A binder for this plasmid stabilization protein from Verrucomicrobiae faced a problem of mixed chemistry. The site, formed by two helices and a short strand, placed aromatic rings and small nonpolar residues beside glutamates and a histidine. Covering it meant burying greasy surface without leaving polar groups short of hydrogen-bond partners. The structures and outcomes described here were all computed, and no affinity was measured.

The target sequence, possibly one domain of the protein, was: MTYEFHPAAEQEYADAAHWYEDQVEGLGGRFAAAIGQAVMSILKEPGRFQHLGDGLRVFRLNRWPYKLYYGYDQGGSHIRIVCVMHQKRQPEYWMERLRR

The starting binder was a nanobody: QVQLQESGGGLVQPGGSLRLSCAASGSISSNNIMGWYRQVPGKERELVATITGSGTATFADSARGRFTISRGNAKNTVYLQMNNLKPEDTAVYYCWSLDLFSSSGGTWGQGTQVTVSS

Co-folded model of the target and the binder:
Amino acid sequence: MTYEFHPAAEQEYADAAHWYEDQVEGLGGRFAAAIGQAVMSILKEPGRFQHLGDGLRVFRLNRWPYKLYYGYDQGGSHIRIVCVMHQKRQPEYWMERLRR
Amino acid sequence: QVQLQESGGGLVQPGGSLRLSCAASGSISSNNIMGWYRQVPGKERELVATITGSGTATFADSARGRFTISRGNAKNTVYLQMNNLKPEDTAVYYCWSLDLFSSSGGTWGQGTQVTVSS
């Protein structure tokens, strides 16, 4: 099982981690570790998390107000992280990323 | 475990240039984010610049237009080119790395001093 980040999702997690680091020293690193654990959970059981249709799924972080949206084709071996999104944002702004 | 070593700091006159380097030891993921913070004694660290694994750079307002950030071919090394340096750029510069698969998530270097003085 392999994975990749859409470049915009990569930037979203970087921006969030730096924001947390500015709030409390070390918090940005803890956020990044939580994202990493989420990715590992998805890779282990890619079909486990909430299905939104057309191979799109969402992983909700337990202690952070963030979600990971990812694509997973049934029977596939590749995960594409398309958005690292704050829970208060609307999903429509990243839907175009699914076309890549 | 990732370790970071900064180099390239020093004393330079206003208007001068310096190039900082940060070398990461150990395995880093392709999605590793690297960047630079700086700190003046008695003040909070502030972000200077970041670069993503895909090569997208961002800059604090104080650095925009004067500094550039790049990665080496193997992506284990990050460079901060600082031009038109000003006395207010005087600080300890810390390399920072976010690695999704490290147990700590993030790592700081030990810092390199940059002093801009006439």

Residues are numbered sequentially along each chain, without an antibody numbering scheme. Initially, the binder's CDR1 and CDR2 loops gathered around target E10, its framework lay against target H18 and E21, and CDR3 reached the nonpolar surface around target F5, Y13 and I35. Each variant was made from the current lead, the best design up to that point, and compared with it.

Together, L100I and F101E in the binder's CDR3 were expected to raise affinity for the target. I100 kept leucine's contacts with target F5, Y13, A32 and I35, and reached Y3 in place of G36. E101 gave up phenylalanine's packing against target Y3, G36, V39 and M40 but formed a hydrogen bond to Y3, while binder N31 lost its bond to target E10. A branched hydrocarbon against the tyrosine ring and a carboxylate at its hydroxyl may have suited Y3, although neither mutation could be credited alone. This variant became the current lead.

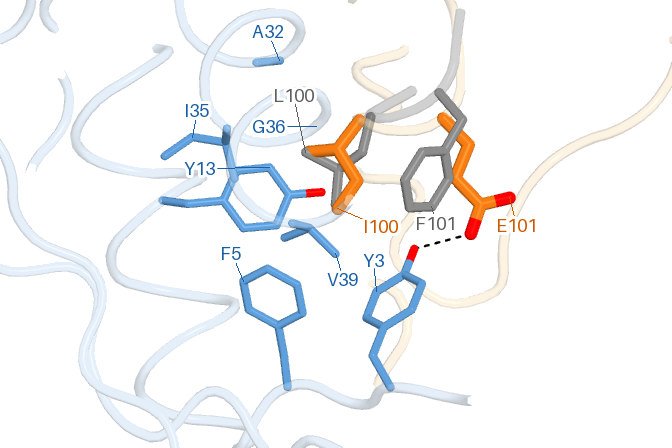
L100I and F101E are shown near target Y3, F5, Y13 and I35, with old side chains in gray, new ones in orange and target residues in blue. Each close-up shows one of several predicted models, with close polar atoms joined by dashes; the text follows the consensus of the predictions, so the two can differ.

With G53S in CDR2, the binder was expected to bind more tightly. Glycine had bonded to target E10 through its backbone alone; serine kept that bond and added one from its hydroxyl, a good donor for a carboxylate. Elsewhere, binder R45 gained a salt bridge to target E21 and packing against E25, while binder N31 lost a backbone bond to target Y13. Since the mutation came alone, the gain belonged to it, plausibly through fuller bonding of E10. G53S was carried forward.

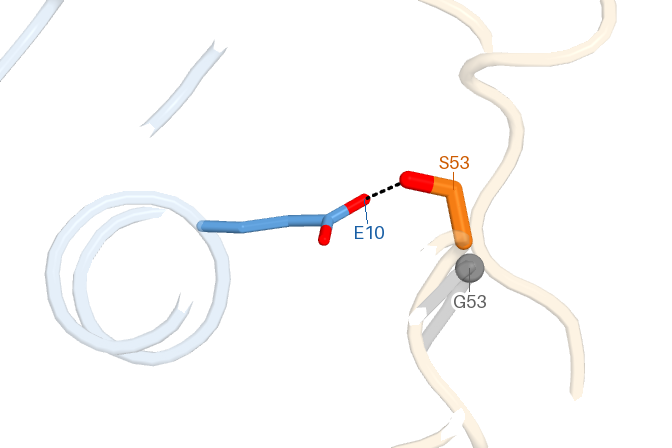
G53S is shown beside target E10.

The pairing of I33S in CDR1 with T52R in CDR2 greatly weakened the predicted interaction. Binder I33 had rested on target E10, Y13 and A14, and binder T52 on E10, but the variant could not be placed reliably on the target. Serine offered less nonpolar surface, and arginine may have been too long for the space despite its complementary charge. The current lead stood.

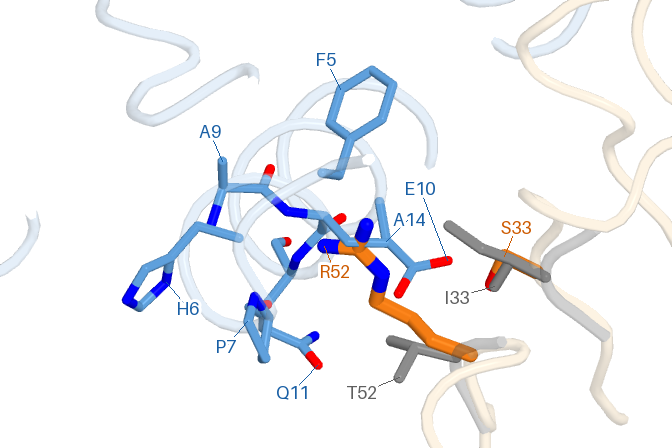
T52R and I33S, overlaid on the earlier design's pose, are shown near target P7, E10, Q11 and A14.

After N31G and I33T in CDR1, affinity was predicted to decrease. Binder position 31 exchanged a hydrogen bond to target Y3 for a backbone bond to Y13. T33 held on to target A14 but no longer packed against E10 or Y13, and binder R45 left target E25. The smaller residues probably covered this part of the helix less well, and neither was kept.

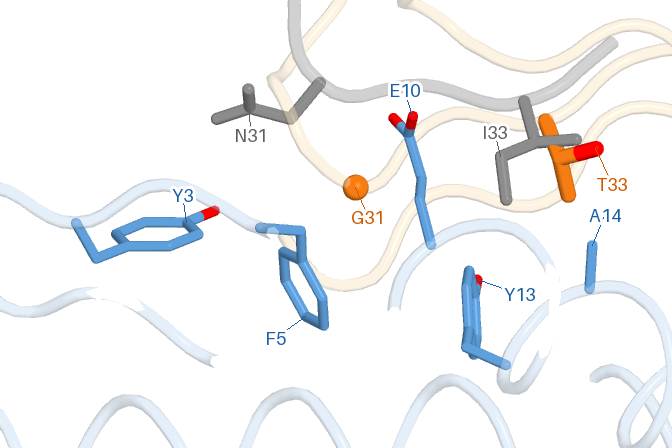
I33T and N31G are shown near target Y3, E10, Y13 and A14.

The next variant combined S54M in CDR2 with I100E, and the computed outcome was a steep decline. No dependable binding arrangement emerged. Binder S54 had only grazed target P7 and E10, whereas I100 lay among target Y3, F5, Y13, A32, I35 and G36. The cost of burying a charge in that nonpolar pocket seemed the likelier cause, though methionine was not tested separately. The pair was discarded.

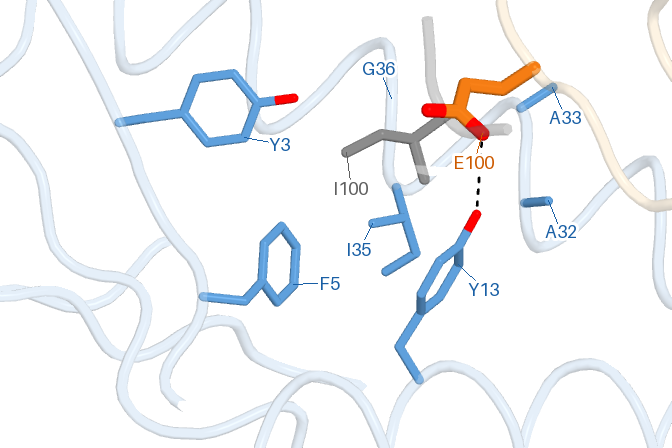
I100E is shown among target Y3, F5, Y13, A32 and I35.

I100Y and E101V were expected to lower affinity sharply, and left the binder's position uncertain. Tyrosine put a large ring into a pocket already lined with the target's own rings, while valine could not reproduce the hydrogen bond from binder E101 to target Y3. Either crowding or the missing bond could have been responsible, and the current lead was unchanged.

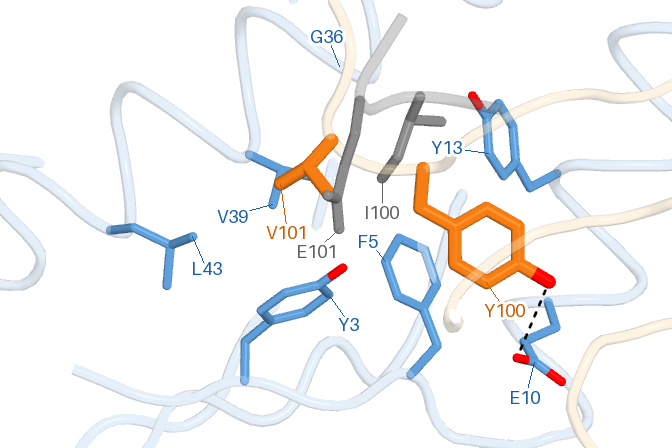
I100Y and E101V are shown near target Y3, F5, Y13 and V39.

With N31G and I100L, the binder was expected to bind far less tightly. G31 merely brushed target E10 and Y13, losing the bond to Y3, and L100 retained target F5, Y13, I35 and G36 but not Y3 or A32. Binder L47 also came off target H18, and binder S53 lost its backbone bond to target E10. Leucine and isoleucine differ only in branching, so shape may have mattered, but the glycine confounded the comparison. Both mutations were dropped.

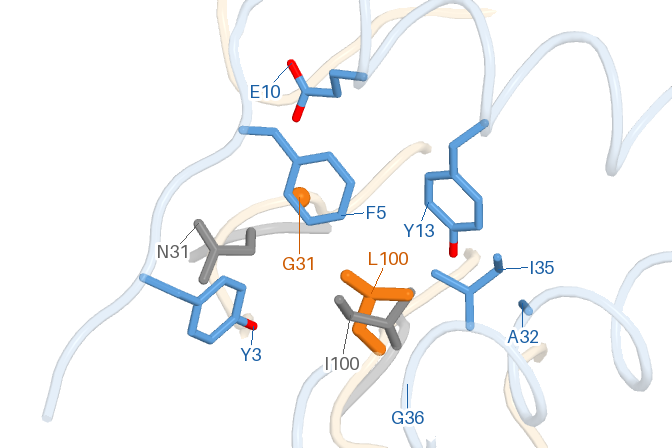
I100L and N31G are shown near target Y3, F5, Y13 and A32.

Introducing T52Q and T56D into CDR2 severely weakened the modelled interaction, with no trustworthy complex to inspect. Binder T52 had packed against target E10, and T56 had lightly touched target Q11. Glutamine, like arginine earlier, may have been too long at position 52, and aspartate brought negative charge toward an already acidic helix. The variant was set aside.

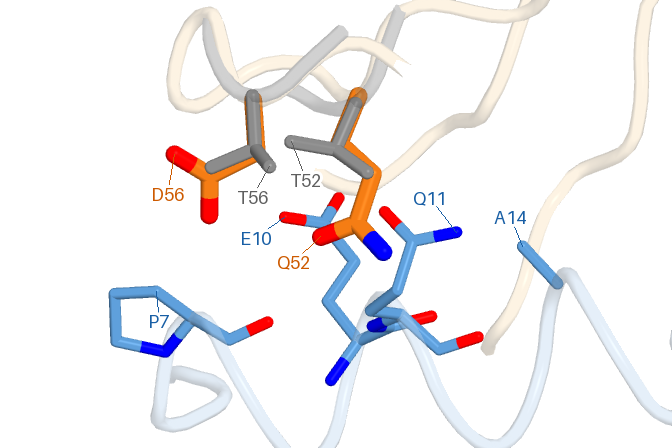
T52Q and T56D, overlaid on the earlier design's pose, are shown near target P7, E10, Q11 and A14.

Following S54K and I100F, predicted affinity fell steeply, and the binder found no well-defined placement. Lysine replaced a serine at the margin of target P7 and E10. Phenylalanine preserved the nonpolar character of binder position 100, but its flat, rigid ring may have fitted poorly between target F5, Y13 and I35. The two effects could not be separated, and neither mutation was retained.

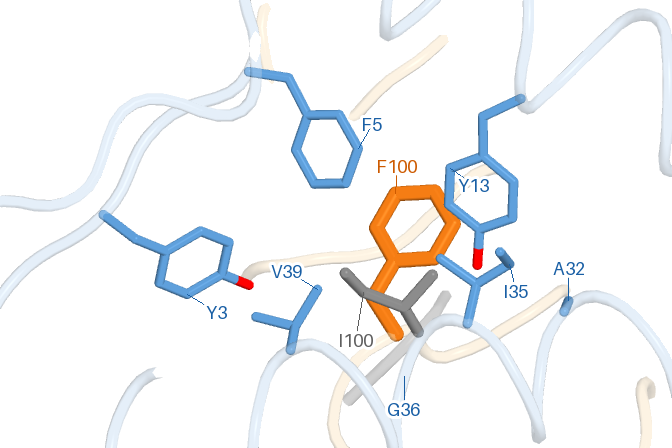
I100F is shown among target Y3, F5, Y13 and I35.

Two CDR2 mutations, S54W and T58S, produced essentially no change in predicted binding. W54 packed against target P7 and E10, bonded to the backbone of target F5, and bonded to E10 through its own backbone. Meanwhile, binder position 58 lost its hydrogen bond to target Q11. Gain and loss may have cancelled, or neither may have mattered much. Position 54 evidently had room for bulk, but the current lead stayed.

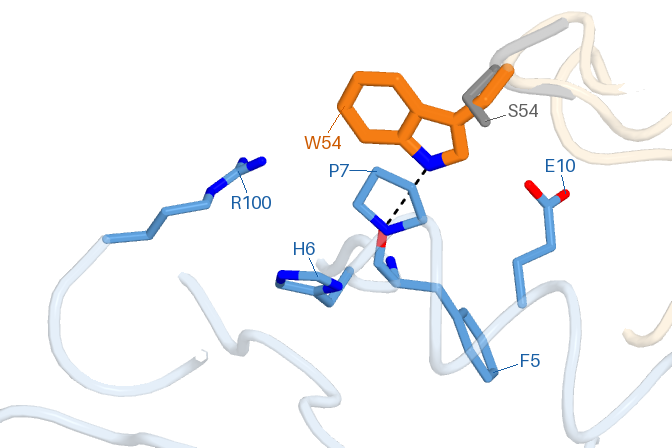
S54W is shown near target F5, H6, P7 and E10.

N32H in CDR1 and I100M were expected to reduce affinity greatly, and the modelled complex was too uncertain to yield contacts. Binder N32 had only skimmed target E10, though histidine could have disturbed the loop. Methionine is nonpolar but unbranched and flexible, and perhaps filled the pocket less firmly than isoleucine. This pair was not adopted.

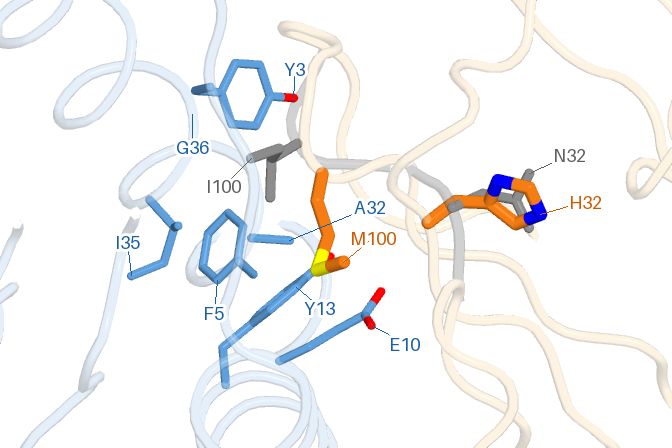
I100M and N32H, overlaid on the earlier design's pose, are shown near target F5, E10, Y13 and I35.

With D99W and I100N in CDR3, the binder was expected to bind much more weakly, again without a credible docked position. Binder D99 had made only slight contact with target Y13, and a tryptophan there might have reshaped the loop. Asparagine approached isoleucine in size, but its amide needed partners that a largely nonpolar pocket was unlikely to supply. The current lead remained.

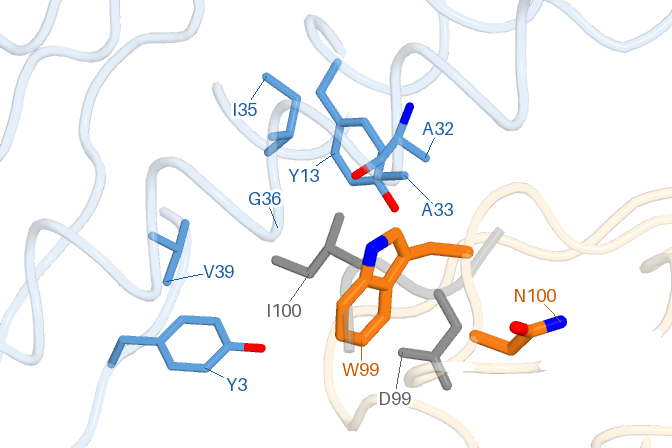
I100N and D99W, overlaid on the earlier design's pose, are shown near target Y3, Y13, A32 and I35.

The CDR3 pair E101D and G105R markedly weakened the predicted interaction and left the binding geometry unresolved. Aspartate kept the charge of binder E101 but, being one carbon shorter, may have fallen short of target Y3. Binder G105 had lain just against target G29, A32 and A33, where arginine could have crowded the helix or cost the loop its flexibility. Neither was carried forward.

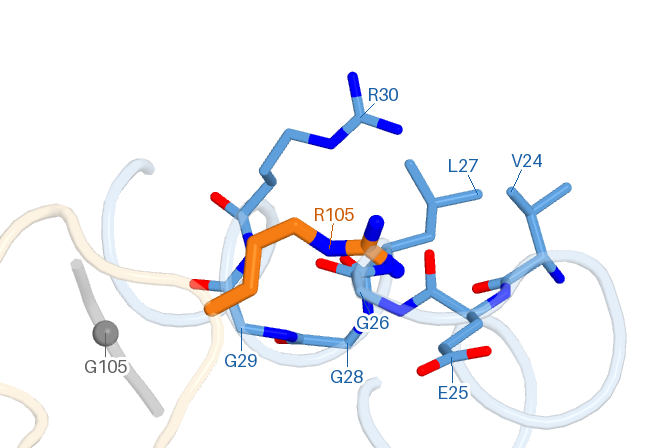
G105R, overlaid on the earlier design's pose, is shown near target E25, G28, G29 and R30.

After N31V and S54A, affinity was predicted to increase. V31 traded asparagine's hydrogen bond to target Y3 for packing against F5 and E10, and A54 formed a backbone bond to target E10, which serine had only grazed. Binder I100 also reached target V39, although binder R45 lost target E21 and E25, and binder L98 lost target A17. A compact hydrocarbon probably suited the neighboring phenylalanine ring, but the credit belonged to the pair. This variant became the current lead.

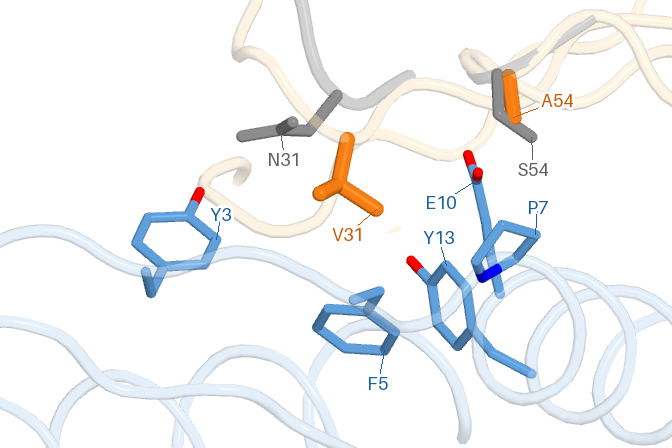
N31V and S54A are shown near target Y3, F5, P7 and E10.

The single CDR2 mutation T56W left computed binding about the same. Where threonine had scarcely reached target Q11, tryptophan packed against target P7, A8 and Q11, while binder L98 lost its contact with target Y13. Added surface at the rim apparently counted for little, or was offset by that loss. The mutation was not kept.

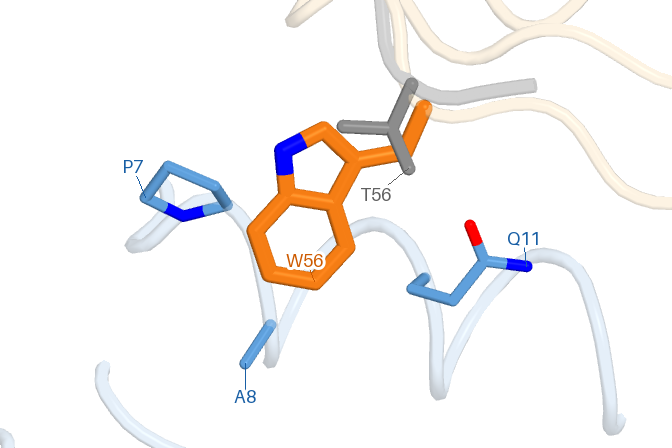
T56W is shown beside target P7, A8 and Q11.

W96Y and G106N in CDR3 were expected to raise affinity. Tryptophan had by then been making only faint contact with target H18; tyrosine both packed against it and hydrogen-bonded to it, a natural pairing of phenol and imidazole. N106 settled against target G29, which glycine had only brushed. Binder V31 gained target Y13, and binder L98 shifted from target A32 to A14 and A17. These changes suggested closer seating on the helices, and both mutations passed into the current lead with their separate shares unknown.

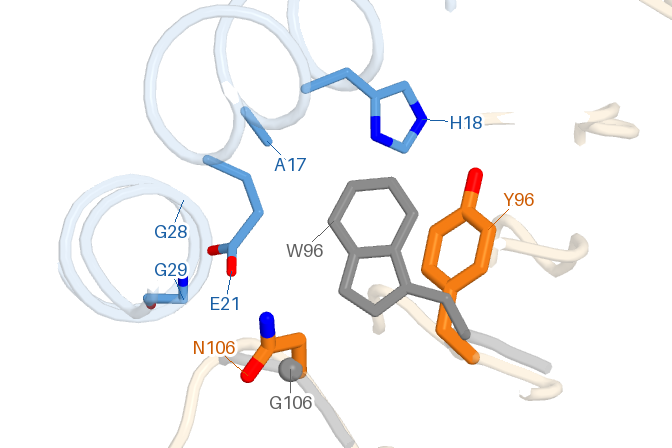
G106N and W96Y are shown near target H18, E21, G28 and G29.

With V31L and T58L, the binder was expected to bind far less tightly. Yet L31 packed against target F5, E10 and Y13 just as valine had, and L58 only skimmed target Q11 and D15, where threonine had skimmed Q11. The contacts did not explain so large a decline, and the variant was discarded.

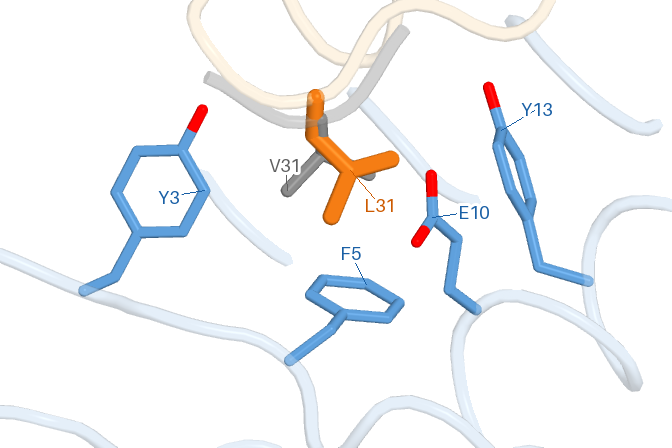
V31L is shown near target F5, E10 and Y13.

Combining V31G with S53G strongly weakened the predicted interaction. G31 lost the packing against target F5 and Y13 and retained only a light touch on E10. G53 kept its backbone bond to target E10 but had no hydroxyl to offer. Binder T52 gained a hydrogen bond to that glutamate, while binder L98 left target A14. Lost packing, reversal of the earlier serine gain and greater loop flexibility could all have contributed. The current lead was retained.

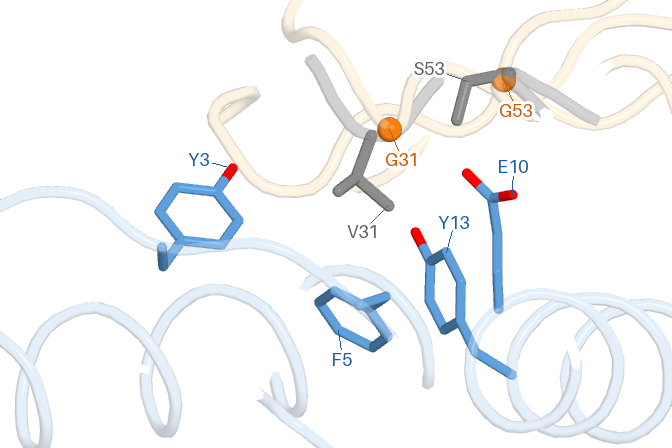
V31G and S53G are shown near target F5, E10 and Y13.

The best design overall therefore carried N31V, G53S, S54A, W96Y, L100I, F101E and G106N. It was predicted to bind far better than the starting nanobody, with a confidently modelled interface.

Its sequence was: QVQLQESGGGLVQPGGSLRLSCAASGSISSVNIMGWYRQVPGKERELVATITSAGTATFADSARGRFTISRGNAKNTVYLQMNNLKPEDTAVYYCYSLDIESSSGNTWGQGTQVTVSS

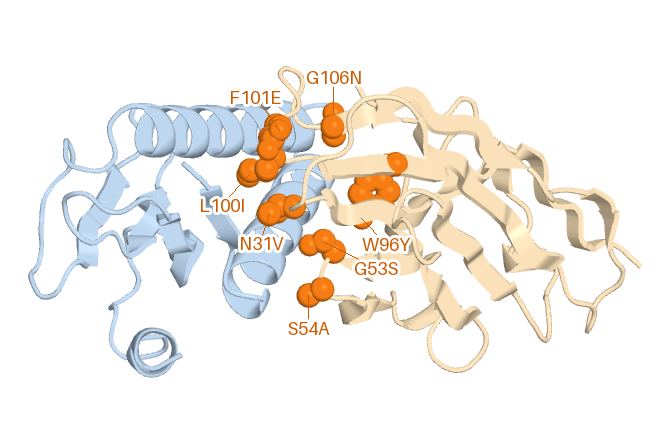
The whole final complex is shown with the target in pale blue, the binder in pale orange and the side chains that differ from the start as orange spheres.

The predictions favored a close fit to three parts of this target. In the pocket formed by target Y3, F5, Y13, I35, G36 and V39, they favored isoleucine at binder position 100, with a glutamate at 101 bonding to Y3. Around target E10, they favored compact, branched hydrocarbons at binder 31 and 33, threonine at 52, a serine hydroxyl at 53 and a backbone bond from 54. At target H18, they favored hydrogen-bonding tyrosines at binder 37 and 96, supported by packing from L47 and T50. Between these regions, binder L98 covered target Y13, A14 and A17, and N106 lay against target G29.

The predictions argued against charged, polar, aromatic or differently shaped aliphatic replacements for binder I100, against glycine at 31, and against shrinking 33, lengthening 52 or removing the long carboxylate at 101. Each of these came with a second mutation, so the warnings were less certain than the benefit of serine at 53, which was tested alone. Tryptophan at the rim positions 54 and 56 was tolerated, but its extra contacts brought no predicted gain.